Target, the HK97 gp10 family phage protein from Cutibacterium acnes: MPYPQLVTSKRAEDARLRIEFEERARRQEAVQAQRLIDDFLVMARAQGMTPVPLRAQLMDGHEARTDKRGWYLNAKHSLAIGENGEYYHLVVTGGFAERLRGVKLHPSLPPMHIGRGGRDGETGELKEFLTWLIDSR

Starting design, a 71-residue minibinder: NREEIEMMIAFFKLQIRIGESFVAKRAHAIATGDKEKLPENLELYELGLEALEEYKQDLIRAEEALKEVSQ

Backbone model:
């Protein structure tokens, strides 16, 4: 029989390498997306667009306040740009405690394309959403 | 489906347990009371009772849904 422990070691190495490659690709995409967000911040500040307190949508259908301010990126209010250029998902897990005490938001890596793989909701290039926000002030 | 409903039931039961503890702590704070914090504790108590009742209703609906998919 072939070398089972060697085969297992090879599969583990291949999986680790695949994971590392995918993570690097996501980080590279996020660098590009962040440039678009940083350009948006310059324009939003120049136009006097005041950031608003962001609210989270809990998966139980209720709303909670958060510790961040920014601009809602889409009509569903499921995504936002933080006042310091963070990218936030606003649909989060949470329940009773979060409703009463609020939610701490943690930034995510921004994508170049919003809504990839979705059949419903808003989809499109990040740049289009950011341009819409600037134009609709 | 059945598994999703069972997860919802477990989640709502957890929120009810958390909410009951929260409400009891507010009631204790009101009764033993720091007078300066009484308006805040009353507001939190009332909001907590409202949220707790909503989770109890959510649980009832989820349990009814479970009965329907189990037939």
């Amino acid at each position: 029989m072939p070398y089972p422990q060697l085969v297992t070691s090879k599969r583990a190495e291949d999986a680790r390498l695949r994971i590392e490659f995918e993570e690097r690709a996501r980080r590279q995409e996020a660098v590009q997306a962040q440039r678009l967000i940083d350009d948006f911040l310059v324009m939003a500040r120049a136009q006097g667009m005041t950031p608003v307190p962001l609210r989270a949508q809990l998966m139980d259908g209720h709303e909670a306040r958060t510790d961040k301010r920014g601009w809602y990126l889409n009509a569903k209010h499921s995504l936002a740009i933080g006042e310091n250029g963070e990218y936030y998902h606003l649909v989060v897990t949470g329940g009773f405690a979060e409703r009463l005490r609020g939610v701490k938001l943690h930034p995510s890596l921004p994508p170049m394309h919003i809504g990839r793989g979705g059949r419903d909701g808003e989809t499109g290039e990040l740049k289009e959403f950011l341009t819409w926000l600037i134009d609709s002030r | 489906n059945r598994e999703e409903i069972e997860m919802m039931i477990a989640f709502f039961k957890l929120q009810i347990r958390i909410g009951e503890s929260f409400v009891a702590k507010r009631a204790h704070a009101i009764a033993t009371g720091d007078k300066e914090k009484l308006p805040e504790n009353l507001e939190l108590y009332e909001l907590g009772l409202e949220a707790l009742e909503e989770y109890k209703q959510d649980l009832i609906r989820a349990e009814e849904a479970l009965k329907e998919v189990s037939q």

The target site combines helical residues Phe96, Arg99, Leu100 and Arg101 with loop residues Asp60, Gly94 and Gly95 and strand residue His62. From the binder's first helix, Ile18 and Phe22 rest against target Phe96, and Gln15 hydrogen-bonds to its backbone. The binder's second helix presents Leu47, Ala51, Glu54 and Tyr55. All structures and effects on binding described here come from computation, not from measurement.

## Variant 1

Q: What does Ala51→Gln, in the binder's second helix, do?

A: Computed binding goes down. Ala51 sits against target Phe96, whereas the glutamine variant cannot be placed confidently on the target. A polar amide may be a poor neighbour for that aromatic ring.

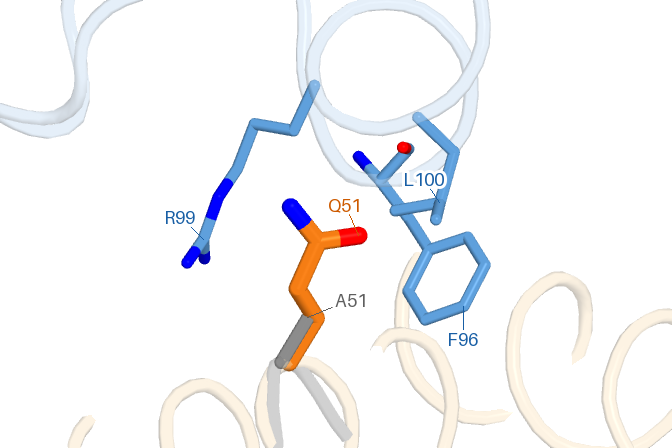
Ala51→Gln overlaid on the earlier pose, with the old side chain gray, the new one orange, and target Phe96, Arg99 and Leu100 blue. These views use one predicted model apiece and draw its polar contacts as dashes; the text follows the consensus of the predictions, so the two can differ.

## Variant 2

Q: How does Gly19→Tyr, in the binder's first helix, fare?

A: It lowers computed binding. Gly19 only grazes target Phe96, and with tyrosine no reliable pose emerges. The large ring may crowd the space that Phe96 occupies.

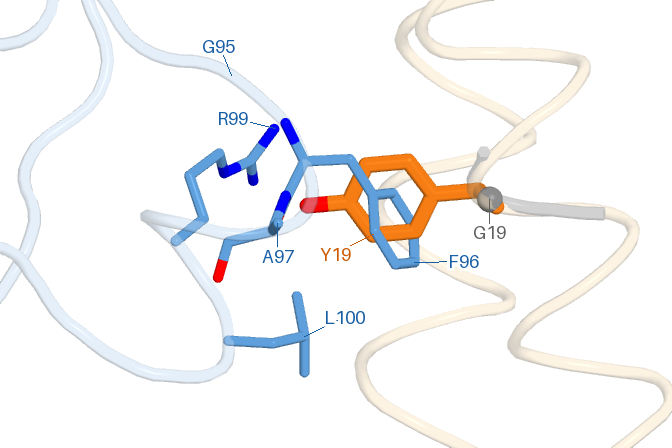
Gly19→Tyr overlaid on the earlier pose, near target Phe96, Arg99 and Leu100.

## Variant 3

Q: What about a smaller substitution there, Gly19→Ser?

A: Computed binding again goes down, and the binder's placement is uncertain. Since small and large replacements both lose to glycine, there may be little room for any side chain this close to target Phe96.

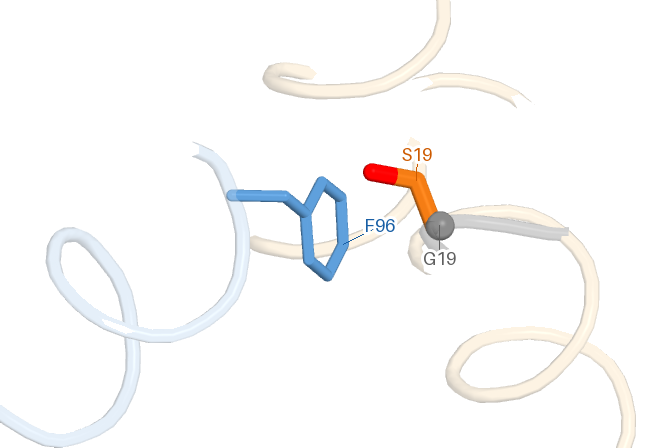
Gly19→Ser overlaid on the earlier pose, beside target Phe96.

## Variant 4

Q: What follows from Asp58→Asn in the binder's second helix?

A: Computed binding falls. Asp58 makes only marginal contact with target His62, and the variant has no dependable pose. Asparagine keeps the size but removes the charge, so charge may matter, though such a faint contact explains little.

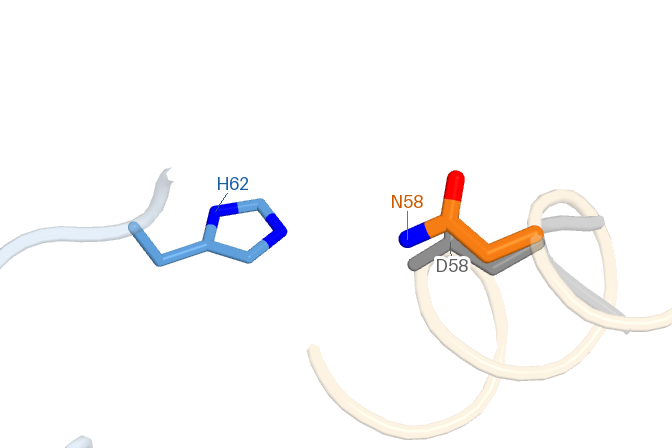
Asp58→Asn overlaid on the earlier pose, beside target His62.

## Variant 5

Q: How does the binder respond to Ala51→Gly?

A: Its computed binding goes down. The methyl group that meets target Phe96 is gone, and the complex is no longer predicted with confidence. Lost packing could be responsible, as could glycine's tendency to loosen a helix.

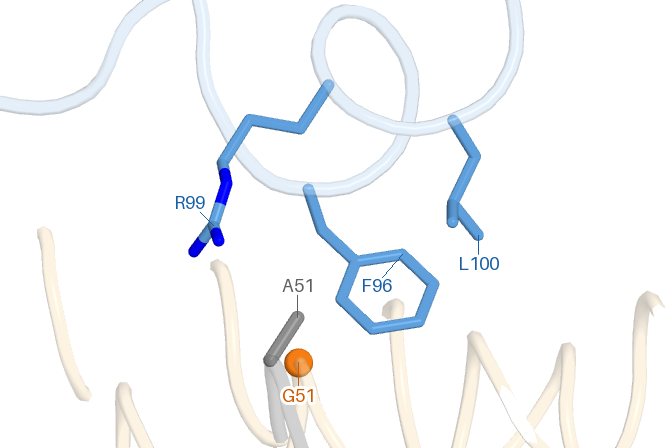
Ala51→Gly with target Phe96, Arg99 and Leu100.

## Variant 6

Q: What is the effect of Tyr55→Leu in the binder's second helix?

A: Computed binding drops. Tyr55 lies against target Asp60, Gly95, Phe96 and Arg99, and hydrogen-bonds to Asp60 and the Phe96 backbone. The leucine variant finds no convincing pose, probably because its side chain offers neither the broad ring nor the hydroxyl.

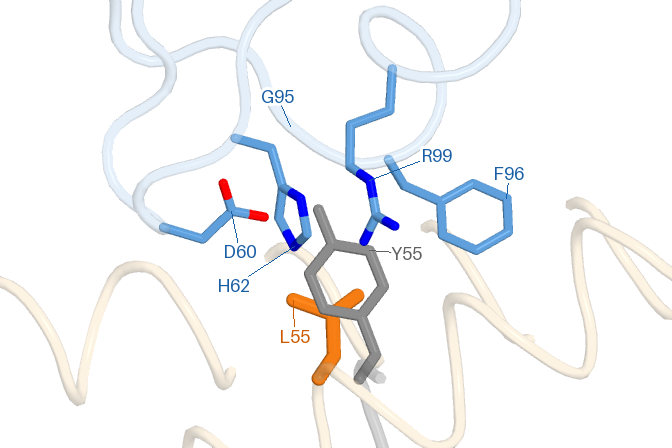
Tyr55→Leu with target Asp60, His62, Gly95, Phe96 and Arg99.

## Variant 7

Q: What happens when the binder takes Ala51→Asp?

A: Computed binding goes down, so the starting sequence remains the working design. Alanine's contact with target Phe96 gives way to an uncertain pose. Burying a carboxylate against a nonpolar ring is likely to be costly.

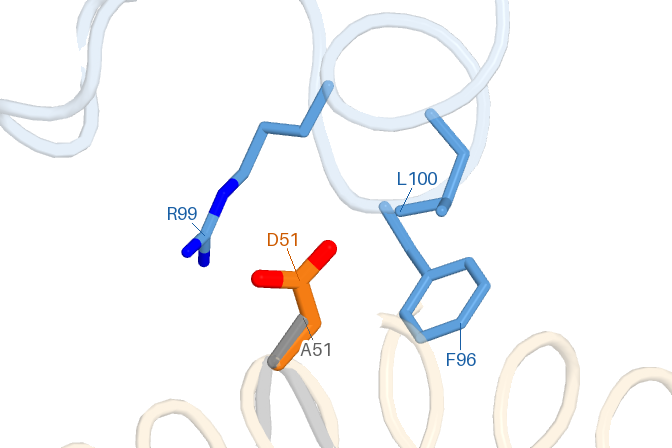
Ala51→Asp overlaid on the earlier pose, with target Phe96, Arg99 and Leu100.

## Variant 8

Q: What happens when the binder takes Ala51→Ile?

A: Computed binding goes up by a large margin, and this becomes the working design. Where alanine meets only target Phe96, isoleucine also reaches Arg99 and Leu100. Elsewhere, binder Asp58 gains a hydrogen bond to target His62, while binder Tyr55 loses its bond to the Phe96 backbone. Taken with glutamine, glycine and aspartate, this suggests that added bulk helps here if it is nonpolar.

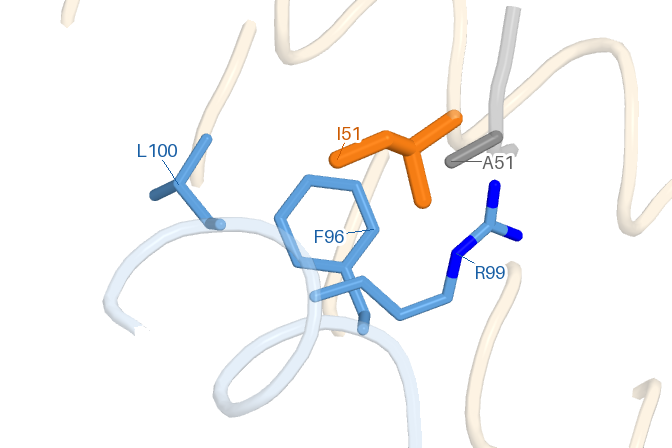
Ala51→Ile with target Phe96, Arg99 and Leu100.

## Variant 9

Q: How does Phe12→Val, in the binder's first helix, compare?

A: Computed binding is about the same, and the substitution is not kept. Phe12 merely brushes target Asp60, and valine makes no lasting contact, although binder Met8 now settles against Asp60. Position 12 appears peripheral.

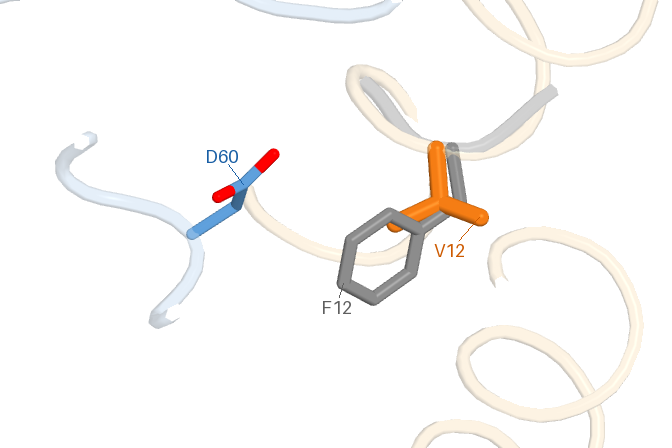
Phe12→Val with target Asp60.

## Variant 10

Q: What does Ile51→Val do to the working design?

A: It sends computed binding down, so Ile51 stays. Valine still meets target Phe96 and Arg99 but, being one carbon smaller, misses Leu100. That extra reach is plausibly part of isoleucine's advantage.

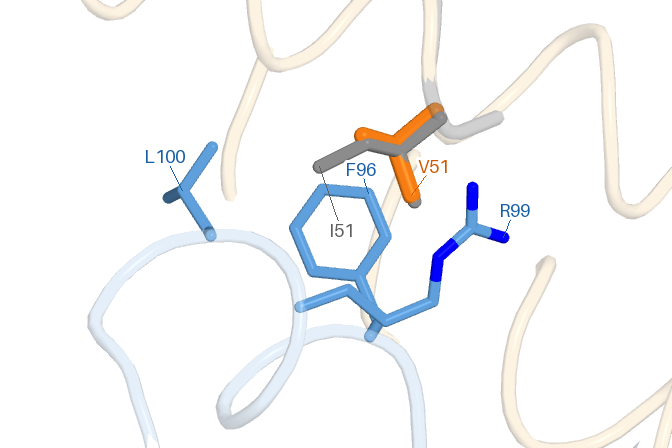
Ile51→Val with target Phe96, Arg99 and Leu100.

## Variant 11

Q: What comes of Phe22→Met in the binder's first helix?

A: Computed binding holds roughly level, and Phe22 is retained. Phenylalanine touches target Phe96 and Leu100, while methionine touches Phe96 and Ala97. Binder Leu44 and Leu52 pick up contacts with target Leu100 and Phe96, respectively, as binder Ile18 loses Phe96. These nonpolar gains and losses seem to cancel.

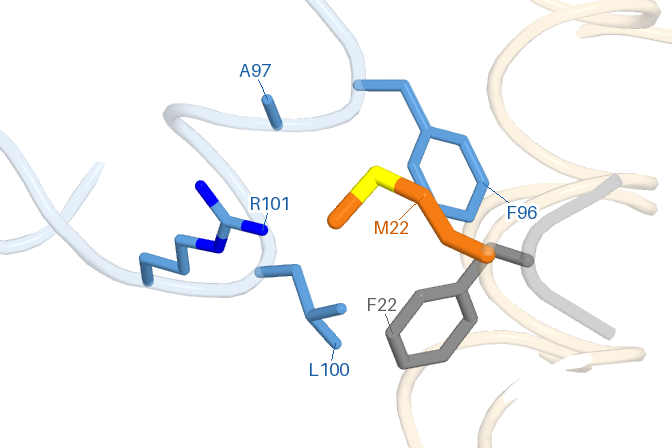
Phe22→Met with target Phe96, Ala97, Leu100 and Arg101.

## Variant 12

Q: How does Glu54→Ser, in the binder's second helix, fare?

A: Computed binding goes up, and Ser54 joins Ile51 in the working design. A salt bridge with target Arg99 becomes a hydrogen bond to the same residue, which does not by itself explain the gain. Perhaps the short, neutral serine pays less in lost flexibility and displaced water than glutamate does.

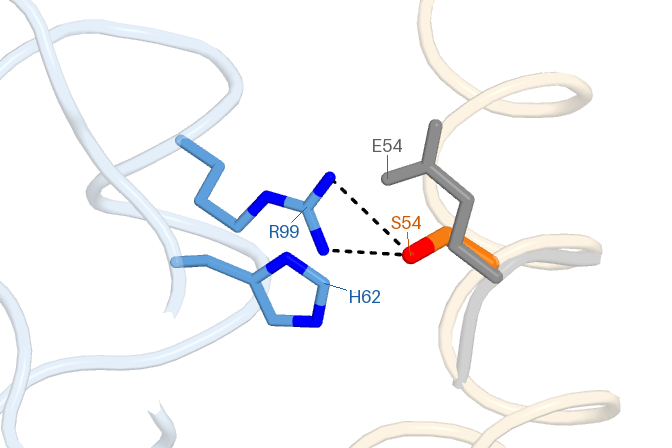
Glu54→Ser with target His62 and Arg99.

## Variant 13

Q: What is the effect of the binder substitution Asp58→Gln?

A: Computed binding declines, so Asp58 stays. Glutamine preserves the hydrogen bond to target His62 and adds one to the backbone of target Asp60, but binder Tyr55 loses its contact with His62. Both neutral amides fall short at position 58, which suggests that aspartate's charge is worth more than an extra hydrogen bond.

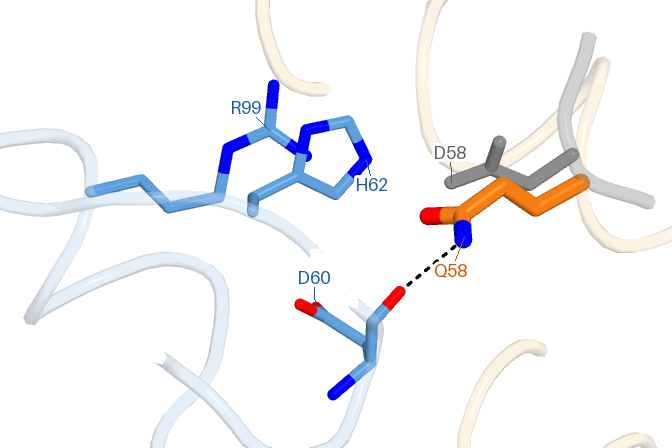
Asp58→Gln with target Asp60, His62 and Arg99.

## Variant 14

Q: What follows from Phe11→His in the binder's first helix?

A: Computed binding rises, and His11 is carried forward. Phenylalanine lies against target Asp60; histidine keeps that contact and adds a hydrogen bond, while binder Met8 also comes to rest on Asp60. A ring that can donate a hydrogen bond probably suits the carboxylate better than a nonpolar one.

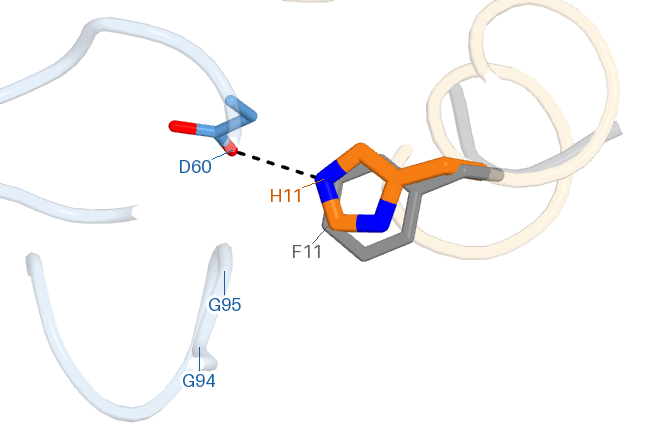
Phe11→His with target Asp60, Gly94 and Gly95.

## Variant 15

Q: What does Leu44→Ala, in the binder's second helix, do?

A: It leaves computed binding essentially unchanged and is not adopted. Either side chain only skims target Leu100, so leucine seems to have little to lose at the interface.

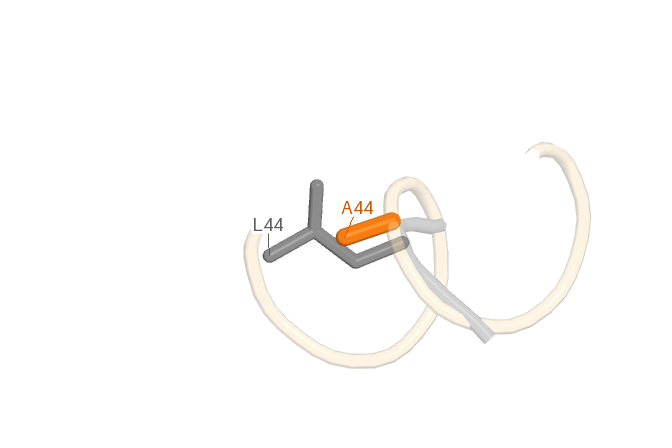
Leu44→Ala, with no target residue close enough to be drawn.

## Variant 16

Q: How does Met8→Arg, in the binder's first helix, compare?

A: Computed binding stays about where it is, and the working design keeps Met8. Methionine rests on target Asp60, whereas arginine hardly engages it. Although the charges are opposite, no salt bridge appears in the model.

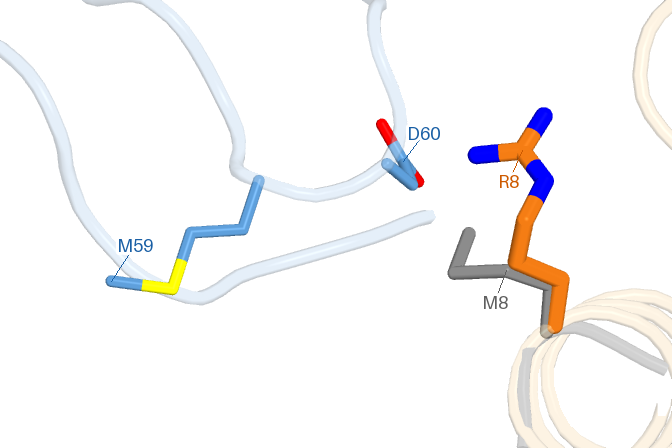
Met8→Arg with target Met59 and Asp60.

## The final design

The best design overall carries Phe11→His, Ala51→Ile and Glu54→Ser. Its computed binding is far above that of the start, and its interface is predicted with confidence.

Final sequence: NREEIEMMIAHFKLQIRIGESFVAKRAHAIATGDKEKLPENLELYELGLEILESYKQDLIRAEEALKEVSQ

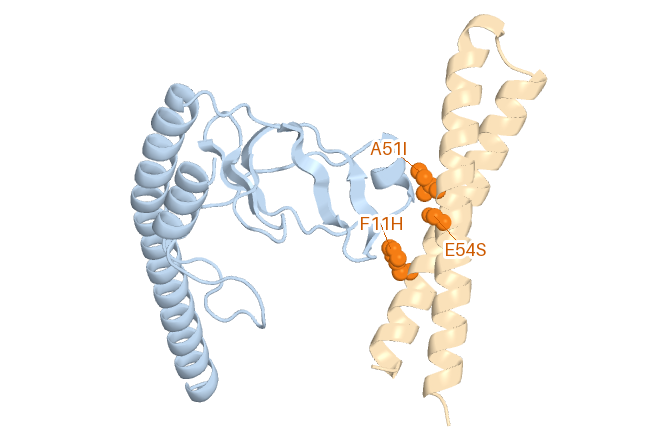
The whole final complex, with the target pale blue, the binder pale orange, and side chains that differ from the start as orange spheres.

## What this target wants

The predictions favor a nonpolar surface around target Phe96 and Leu100, supplied by binder Ile18, Phe22, Leu47 and Ile51. Isoleucine is the best residue tried at position 51, where it spans target Phe96, Arg99 and Leu100, while position 22 also accepts methionine.

Around this core, they favor hydrogen-bonding side chains on the binder: His11 and Tyr55 for target Asp60, Gln15 for the Phe96 backbone, a small Ser54 for Arg99, and an acidic Asp58 for His62. The Tyr55 ring also provides broad packing. Binder positions 8, 12 and 44 each tolerate the one substitution tried.

The predictions disfavor polar, charged or undersized residues at binder position 51, added bulk at Gly19, leucine in place of Tyr55, and neutral amides in place of Asp58.